# Mutating a minibinder against an ABM domain-containing protein

The target was an ABM domain-containing protein from Coniochaeta.

Target sequence: MAIVDLTAALTLNPGKLKRLLEEFDSISKFVKANEPGVLRYELHRGLPEKNGGADIVIIREIYASEDAQKAHLETPQCQAFIKAMEEEKLCSDVKVVFTATKADLGFASRL

Starting binder sequence: SERRRLRREFRRALEEYIEAFKELREEYGDRLDKKDRSILEVTLEYADYDPHVSISAAKYLLMRLAKKGAVDRKTYRKLLKSVEAVEEAVEKLQ

All structures and binding outcomes here were computed, and none was measured.

Trial 1. Mutating the binder's phenylalanine 10 to glutamate and valine 90 to isoleucine was predicted to impair binding. From helices 1 and 4, both original residues had rested against the target's terminal Leu111. The mutant could not be placed reliably on the target, so its contacts were unknown. A charged carboxylate is a poor neighbour for leucine, which made Glu10 a plausible culprit, though Ile90 may have contributed. The starting design remained the reference.

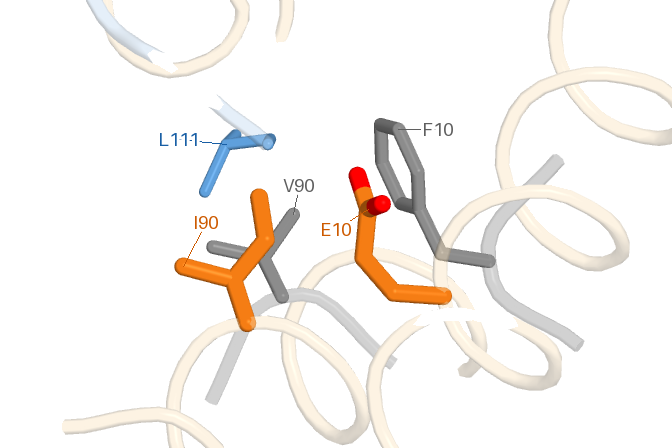
Phenylalanine 10 to glutamate and valine 90 to isoleucine near target Leu111, with old side chains in gray, new ones in orange and target residues in blue. Here and below, any dashes link polar atoms that lie close in one sampled model; the text follows the consensus of the predictions, so the two can differ.

Trial 2. With phenylalanine 10 changed to isoleucine and lysine 35 to phenylalanine, the design ranked worse than the reference. Ile10 still met the target's Leu111. On helix 2, Phe35 lay against target Ser65 and gave up the lysine's salt bridge to target Asp67. A few contacts formed elsewhere, but the helix lost its hold on the target's Met1 and part of its contact with Ile3, which may have been the cost. Neither mutation was kept.

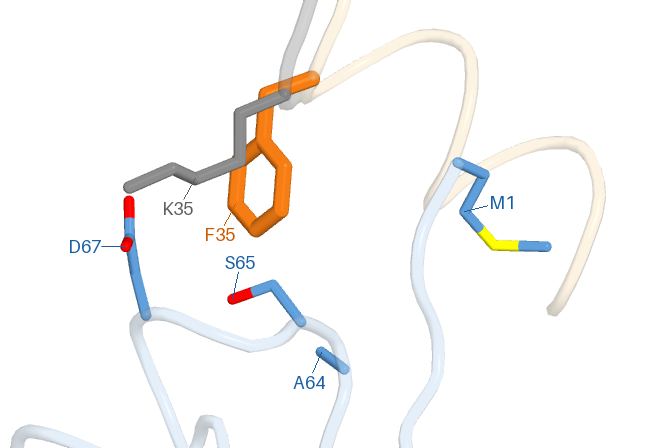
Lysine 35 to phenylalanine, with target Met1, Ala64, Ser65 and Asp67.

Trial 3. Changing phenylalanine 10 to tyrosine and valine 42 to isoleucine was predicted to improve binding. Tyr10 preserved an aromatic ring against the target's Leu111. On helix 2, Ile42 kept the valine's contact with target Ile3 and also reached Ala64. Its extra carbon may have filled a small nonpolar gap, although the two mutations were not tested apart. This design became the reference.

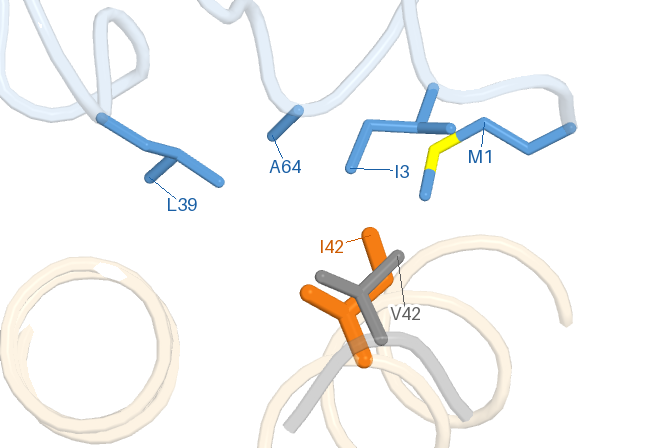
Valine 42 to isoleucine, with target Met1, Ile3, Leu39 and Ala64.

Trial 4. The design carrying serine 56 to asparagine and arginine 73 to lysine scored above the reference. On helix 3, Asn56 did what the serine had done, touching the target's Leu39 and hydrogen bonding to its backbone. Position 73, on helix 4, had no lasting target contact in either form. Binder Tyr46 lost target Thr101 and binder Asp50 lost target Ala108, so the contacts did not explain the gain. Both mutations were carried forward.

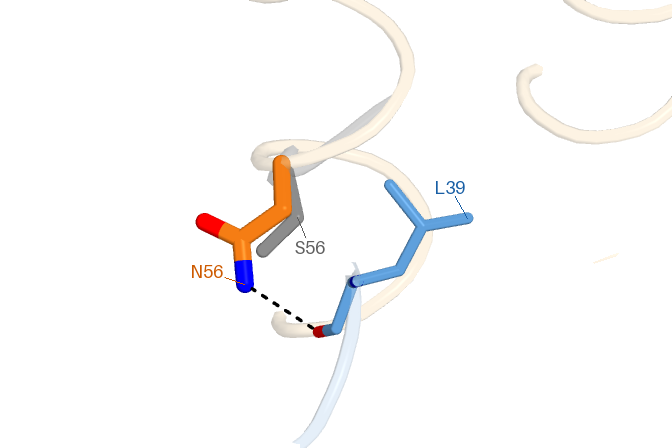
Serine 56 to asparagine, with target Leu39.

Trial 5. Mutating aspartate 50 to leucine and histidine 52 to alanine gave what was expected to be a weaker binder. Asp50, in the loop before helix 3, had formed a salt bridge with the target's Arg40, whereas leucine only brushed Arg40 and Thr101. Ala52 lost the histidine's faint contact with that same arginine, and binder Val90 left target Leu111. Removing the arginine's charged partner seemed the likeliest cause. The reference was unchanged.

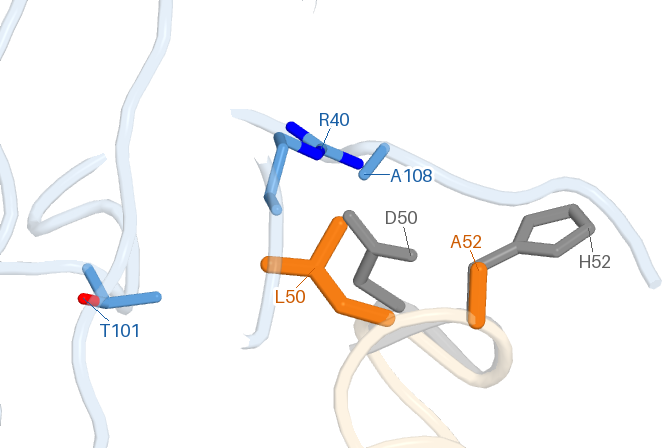
Aspartate 50 to leucine and histidine 52 to alanine, with target Arg40, Thr101 and Ala108.

Trial 6. Isoleucine 42 to leucine, together with asparagine 56 to tyrosine, scored below the reference. Leu42, the same size as isoleucine but branched differently, kept the target's Ile3 and lost Ala64. Tyr56 still touched target Leu39 but made no hydrogen bond to its backbone, and binder Ala57 lost contact with that leucine. Binder Tyr46 and Tyr49 also shifted from target Lys102 to Thr101. Either mutation could have loosened the fit, and both were dropped.

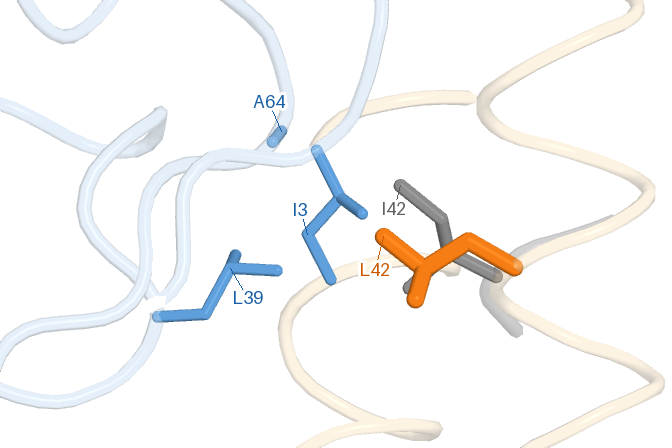
Isoleucine 42 to leucine, with target Ile3, Leu39 and Ala64.

Trial 7. When isoleucine 42 and valine 53 were each mutated to methionine, the design ranked far worse. Met42 added the target's Leu39 to its contacts with Ile3 and Ala64. Met53, on helix 3, kept target Leu39 and extended to Ile62. Meanwhile, binder Tyr46 traded target Ile3 for Thr101. Two long, flexible side chains may have crowded the space around Leu39, a reminder that more contact need not mean a better fit. The reference stayed.

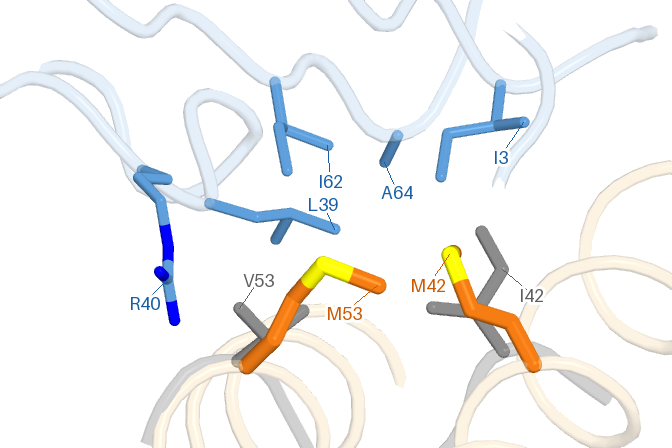
Isoleucine 42 to methionine and valine 53 to methionine, with target Ile3, Leu39, Arg40, Ile62 and Ala64.

Trial 8. Changing glutamate 45 to alanine and tyrosine 60 to glutamine was predicted to impair binding. Glu45, on helix 2, had only grazed the target's Thr101 and Lys102, and alanine grazed Lys102 alone. On helix 3, Tyr60 had covered target Pro36, Gly37 and Ala64, but glutamine missed Ala64. A broad ring probably suited this patch of small, nonpolar residues better than a narrow amide did. The pair was discarded.

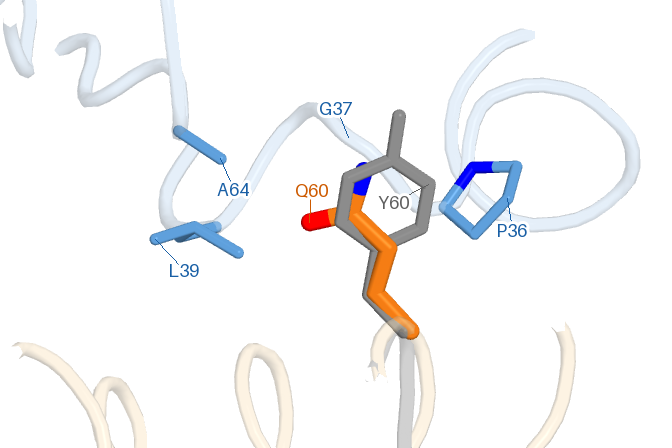
Tyrosine 60 to glutamine, with target Pro36, Gly37, Leu39 and Ala64.

Trial 9. A design with arginine 11 mutated to tyrosine and isoleucine 39 to phenylalanine was expected to be a much weaker binder. Arg11, on helix 1, had hydrogen bonded to the backbone of the target's Leu111, while binder Ile39, on helix 2, had lightly touched target Ala64. No trustworthy arrangement of the complex emerged. Either new ring might have been hard to accommodate, but there were no contacts to check that against. Neither was retained.

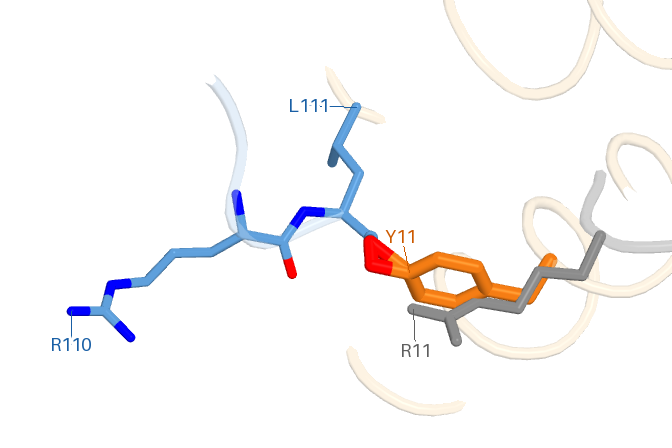
Arginine 11 to tyrosine, with target Arg110 and Leu111.

Trial 10. Lysine 35 to threonine, paired with valine 53 to tyrosine, scored far below the reference. By now Lys35 had only glancing contact with the target's Ser65 and Asp67, and threonine was similarly loose against Met1, Ala64 and Ser65. Tyr53 reached target Ile62 as well as Leu39. Amid several rearrangements, binder Ile42 lost target Ala64 and binder Tyr46 lost target Ile3 and Lys102. As with methionine, bulk at position 53 may have displaced neighbouring contacts. The reference stood.

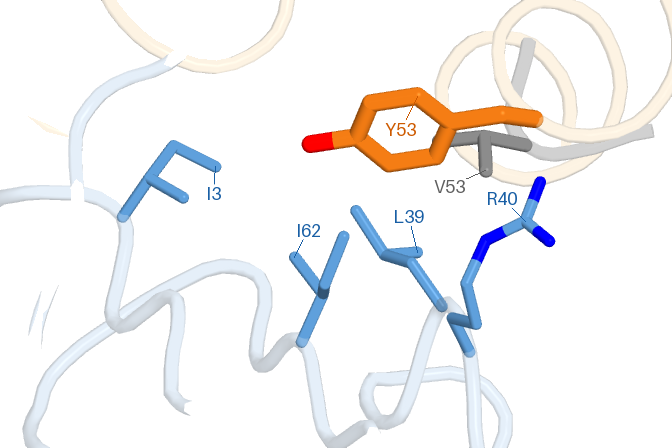
Valine 53 to tyrosine, with target Ile3, Leu39, Arg40 and Ile62.

Trial 11. Mutating valine 53 to isoleucine and leucine 93 to isoleucine left predicted binding about the same. Ile53 touched the target's Arg40 and Ile62 in addition to Leu39, and Ile93, on helix 4, kept the leucine's contact with target Leu111. Reaching Ile62 therefore did not seem harmful in itself. Position 53 apparently had room for a modest enlargement that preserved valine's branching. With no clear gain, the mutations were not adopted.

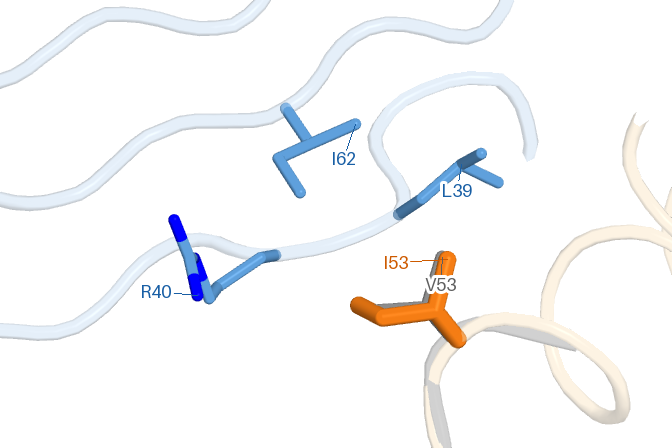
Valine 53 to isoleucine, with target Leu39, Arg40 and Ile62.

Trial 12. With proline 51 changed to asparagine and asparagine 56 to aspartate, the design ranked far worse. Pro51 had sat at the start of helix 3, just within reach of the target's Ser109 and Leu111. The mutant's placement on the target was too uncertain to interpret. Unlike serine or asparagine, a charged aspartate cannot donate a hydrogen bond, which might have mattered beside the backbone of target Leu39. Losing the rigid proline could also have unsettled the helix. Both were set aside.

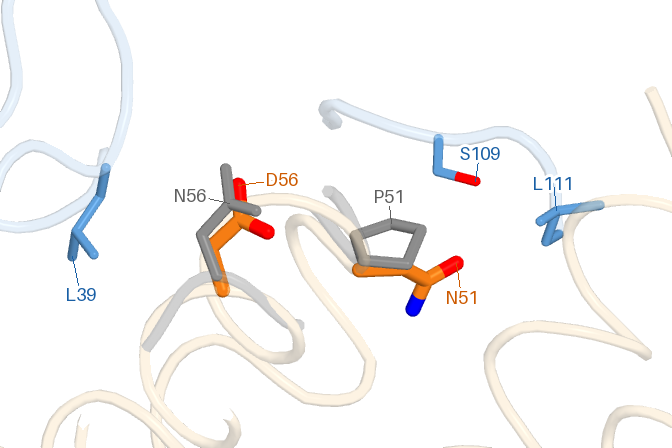
Asparagine 56 to aspartate and proline 51 to asparagine, with target Leu39, Ser109 and Leu111.

Trial 13. Mutating lysine 35 to glutamate and glutamate 45 to glutamine produced what was expected to be a stronger binder. Glu35 replaced the lysine's faint contacts with a hydrogen bond to the target's Ser65, despite lying near the like charge of Asp67. The neutral Gln45 settled against target Ala103. Binder Tyr46 regained its hydrogen bond to target Thr101 and binder Asp50 regained target Ala108, while Tyr46 and Tyr49 left target Lys102. Together the gains may have outweighed the repulsion. This became the new reference.

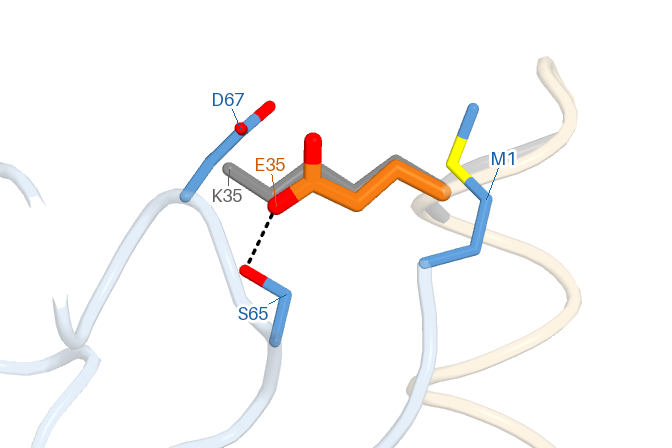
Lysine 35 to glutamate, with target Met1, Ser65 and Asp67.

Trial 14. Alanine 57 to glutamate, combined with leucine 93 to asparagine, was predicted to impair binding severely. Ala57, on helix 3, had lain against the target's Leu39, and binder Leu93 against target Leu111. The prediction gave no dependable complex. Each mutation put a polar group where a nonpolar side chain had met a leucine, so either could have spoiled a hydrophobic contact. The reference was kept.

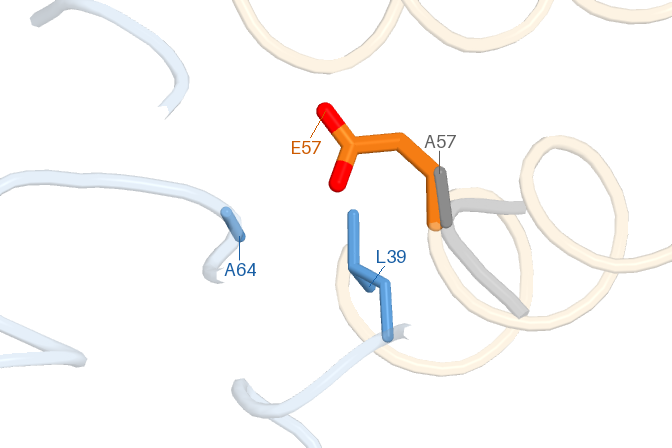
Alanine 57 to glutamate, with target Leu39 and Ala64.

Trial 15. The design with arginine 11 mutated to lysine and serine 38 to aspartate scored level with the reference. Arg11 no longer had a persistent target contact, and lysine made none. On helix 2, Asp38 exchanged the serine's hydrogen bond to the backbone of target Met1 for contact with Ala2. Binder Lys34 also lost Met1, while binder Glu35 drew closer to target Ser65. The contacts with Met1 thus seemed replaceable. Neither mutation was carried forward.

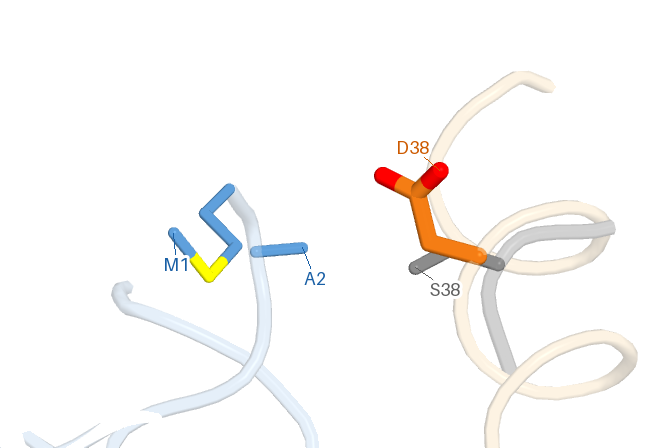
Serine 38 to aspartate, with target Met1 and Ala2.

Trial 16. Changing alanine 58 to glycine and lysine 78 to arginine made little difference to predicted binding. These positions, on helices 3 and 4, did not consistently touch the target before or after, and the only addition was closer contact between binder Glu35 and target Ser65. Glycine tends to destabilize helices, but no such cost was apparent here. The reference did not change.

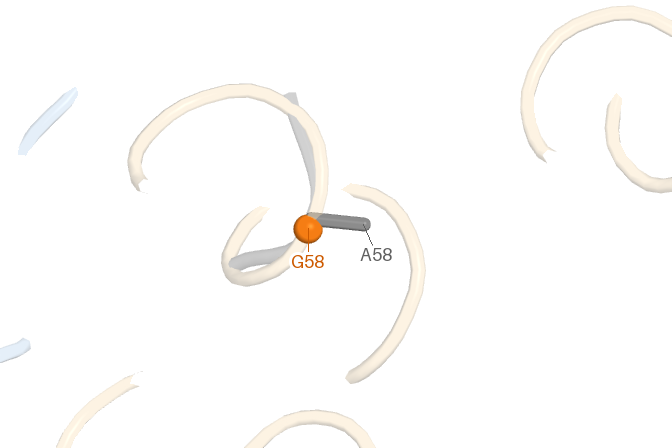
Alanine 58 to glycine, with no target residue close enough to be drawn.

Trial 17. After arginine 31 was mutated to lysine and aspartate 36 to asparagine, the design ranked about the same. Position 31 lay in the loop before helix 2 and position 36 within that helix. Neither held on to the target in either design, which probably explained why even removing a charge had little effect. The mutations were left out.

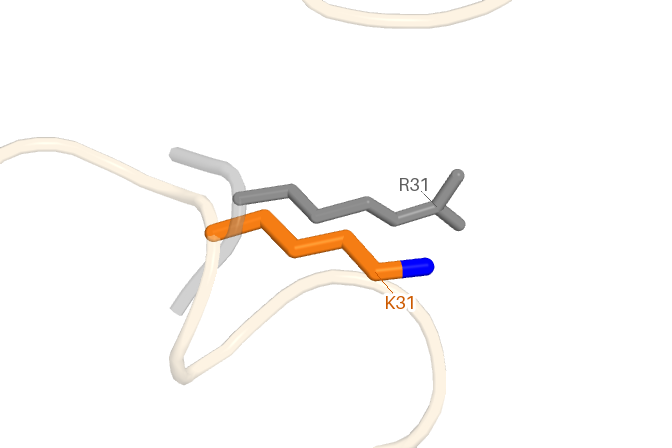
Arginine 31 to lysine, with no target residue close enough to be drawn.

Trial 18. Arginine 11 to lysine, this time with lysine 81 to arginine, scored on a par with the reference. Lys11 formed a hydrogen bond to the backbone of the target's Leu111, while position 81, on helix 4, made no regular contact. That bond had been absent with the same lysine in trial 15, and the similar outcomes suggested that it mattered little. The reference was retained.

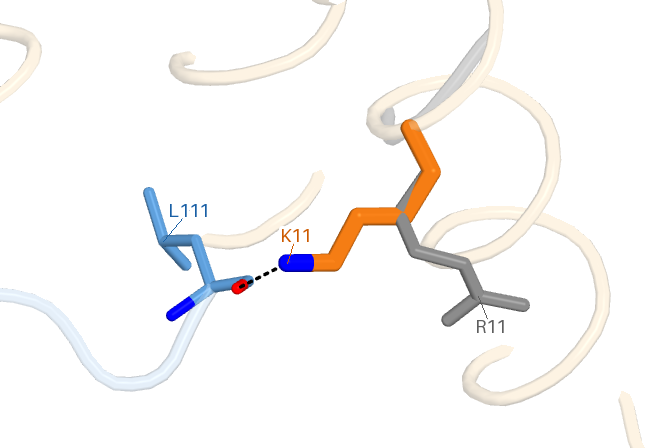
Arginine 11 to lysine, with target Leu111.

The best design was the one from trial 13. It ranked far better than the start, and its interface was predicted with confidence. It carried phenylalanine 10 to tyrosine, lysine 35 to glutamate, valine 42 to isoleucine, glutamate 45 to glutamine, serine 56 to asparagine and arginine 73 to lysine.

Final binder sequence: SERRRLRREYRRALEEYIEAFKELREEYGDRLDKEDRSILEITLQYADYDPHVSINAAKYLLMRLAKKGAVDKKTYRKLLKSVEAVEEAVEKLQ

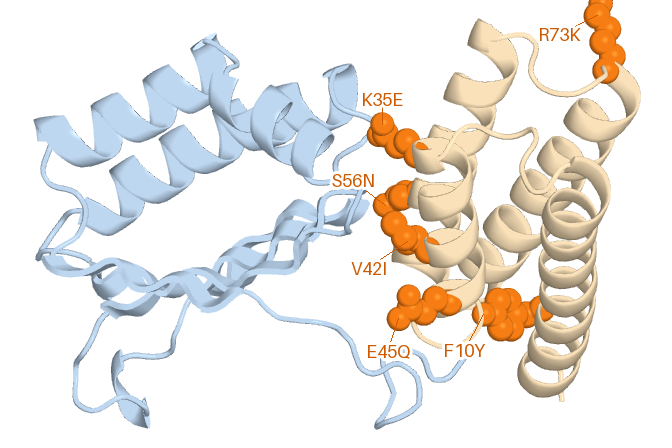
The whole final complex, with the target in pale blue, the binder in pale orange and side chains that differ from the start as orange spheres.

Because mutations came in pairs, the preferences at single positions remained inferences. The predictions favored close nonpolar contact with two target leucines. Leu39 was met by a compact valine or isoleucine at binder position 53, alanine at 57 and a small hydrogen-bonding residue at 56, preferably asparagine. Leu111 was met by an aromatic ring at binder position 10 and aliphatic side chains at 90 and 93. Binder Ile42 spanned target Ile3 and Ala64, and binder Tyr60 covered target Pro36, Gly37 and Ala64. Binder Tyr46 and Tyr49, never mutated, lay along the target's loop from Thr101 to Ser109.

Among polar contacts, the predictions favored binder Asp50 opposite target Arg40, and the pairing of binder Glu35 near target Ser65 with Gln45 against target Ala103. They disfavored designs with methionine or tyrosine at binder position 53, leucine or methionine at 42, tyrosine at 56, a lost ring at 60 or a lost charge at 50. The combinations most consistently worth avoiding placed a carboxylate at binder position 10, 56 or 57, beside one of the target's two leucines.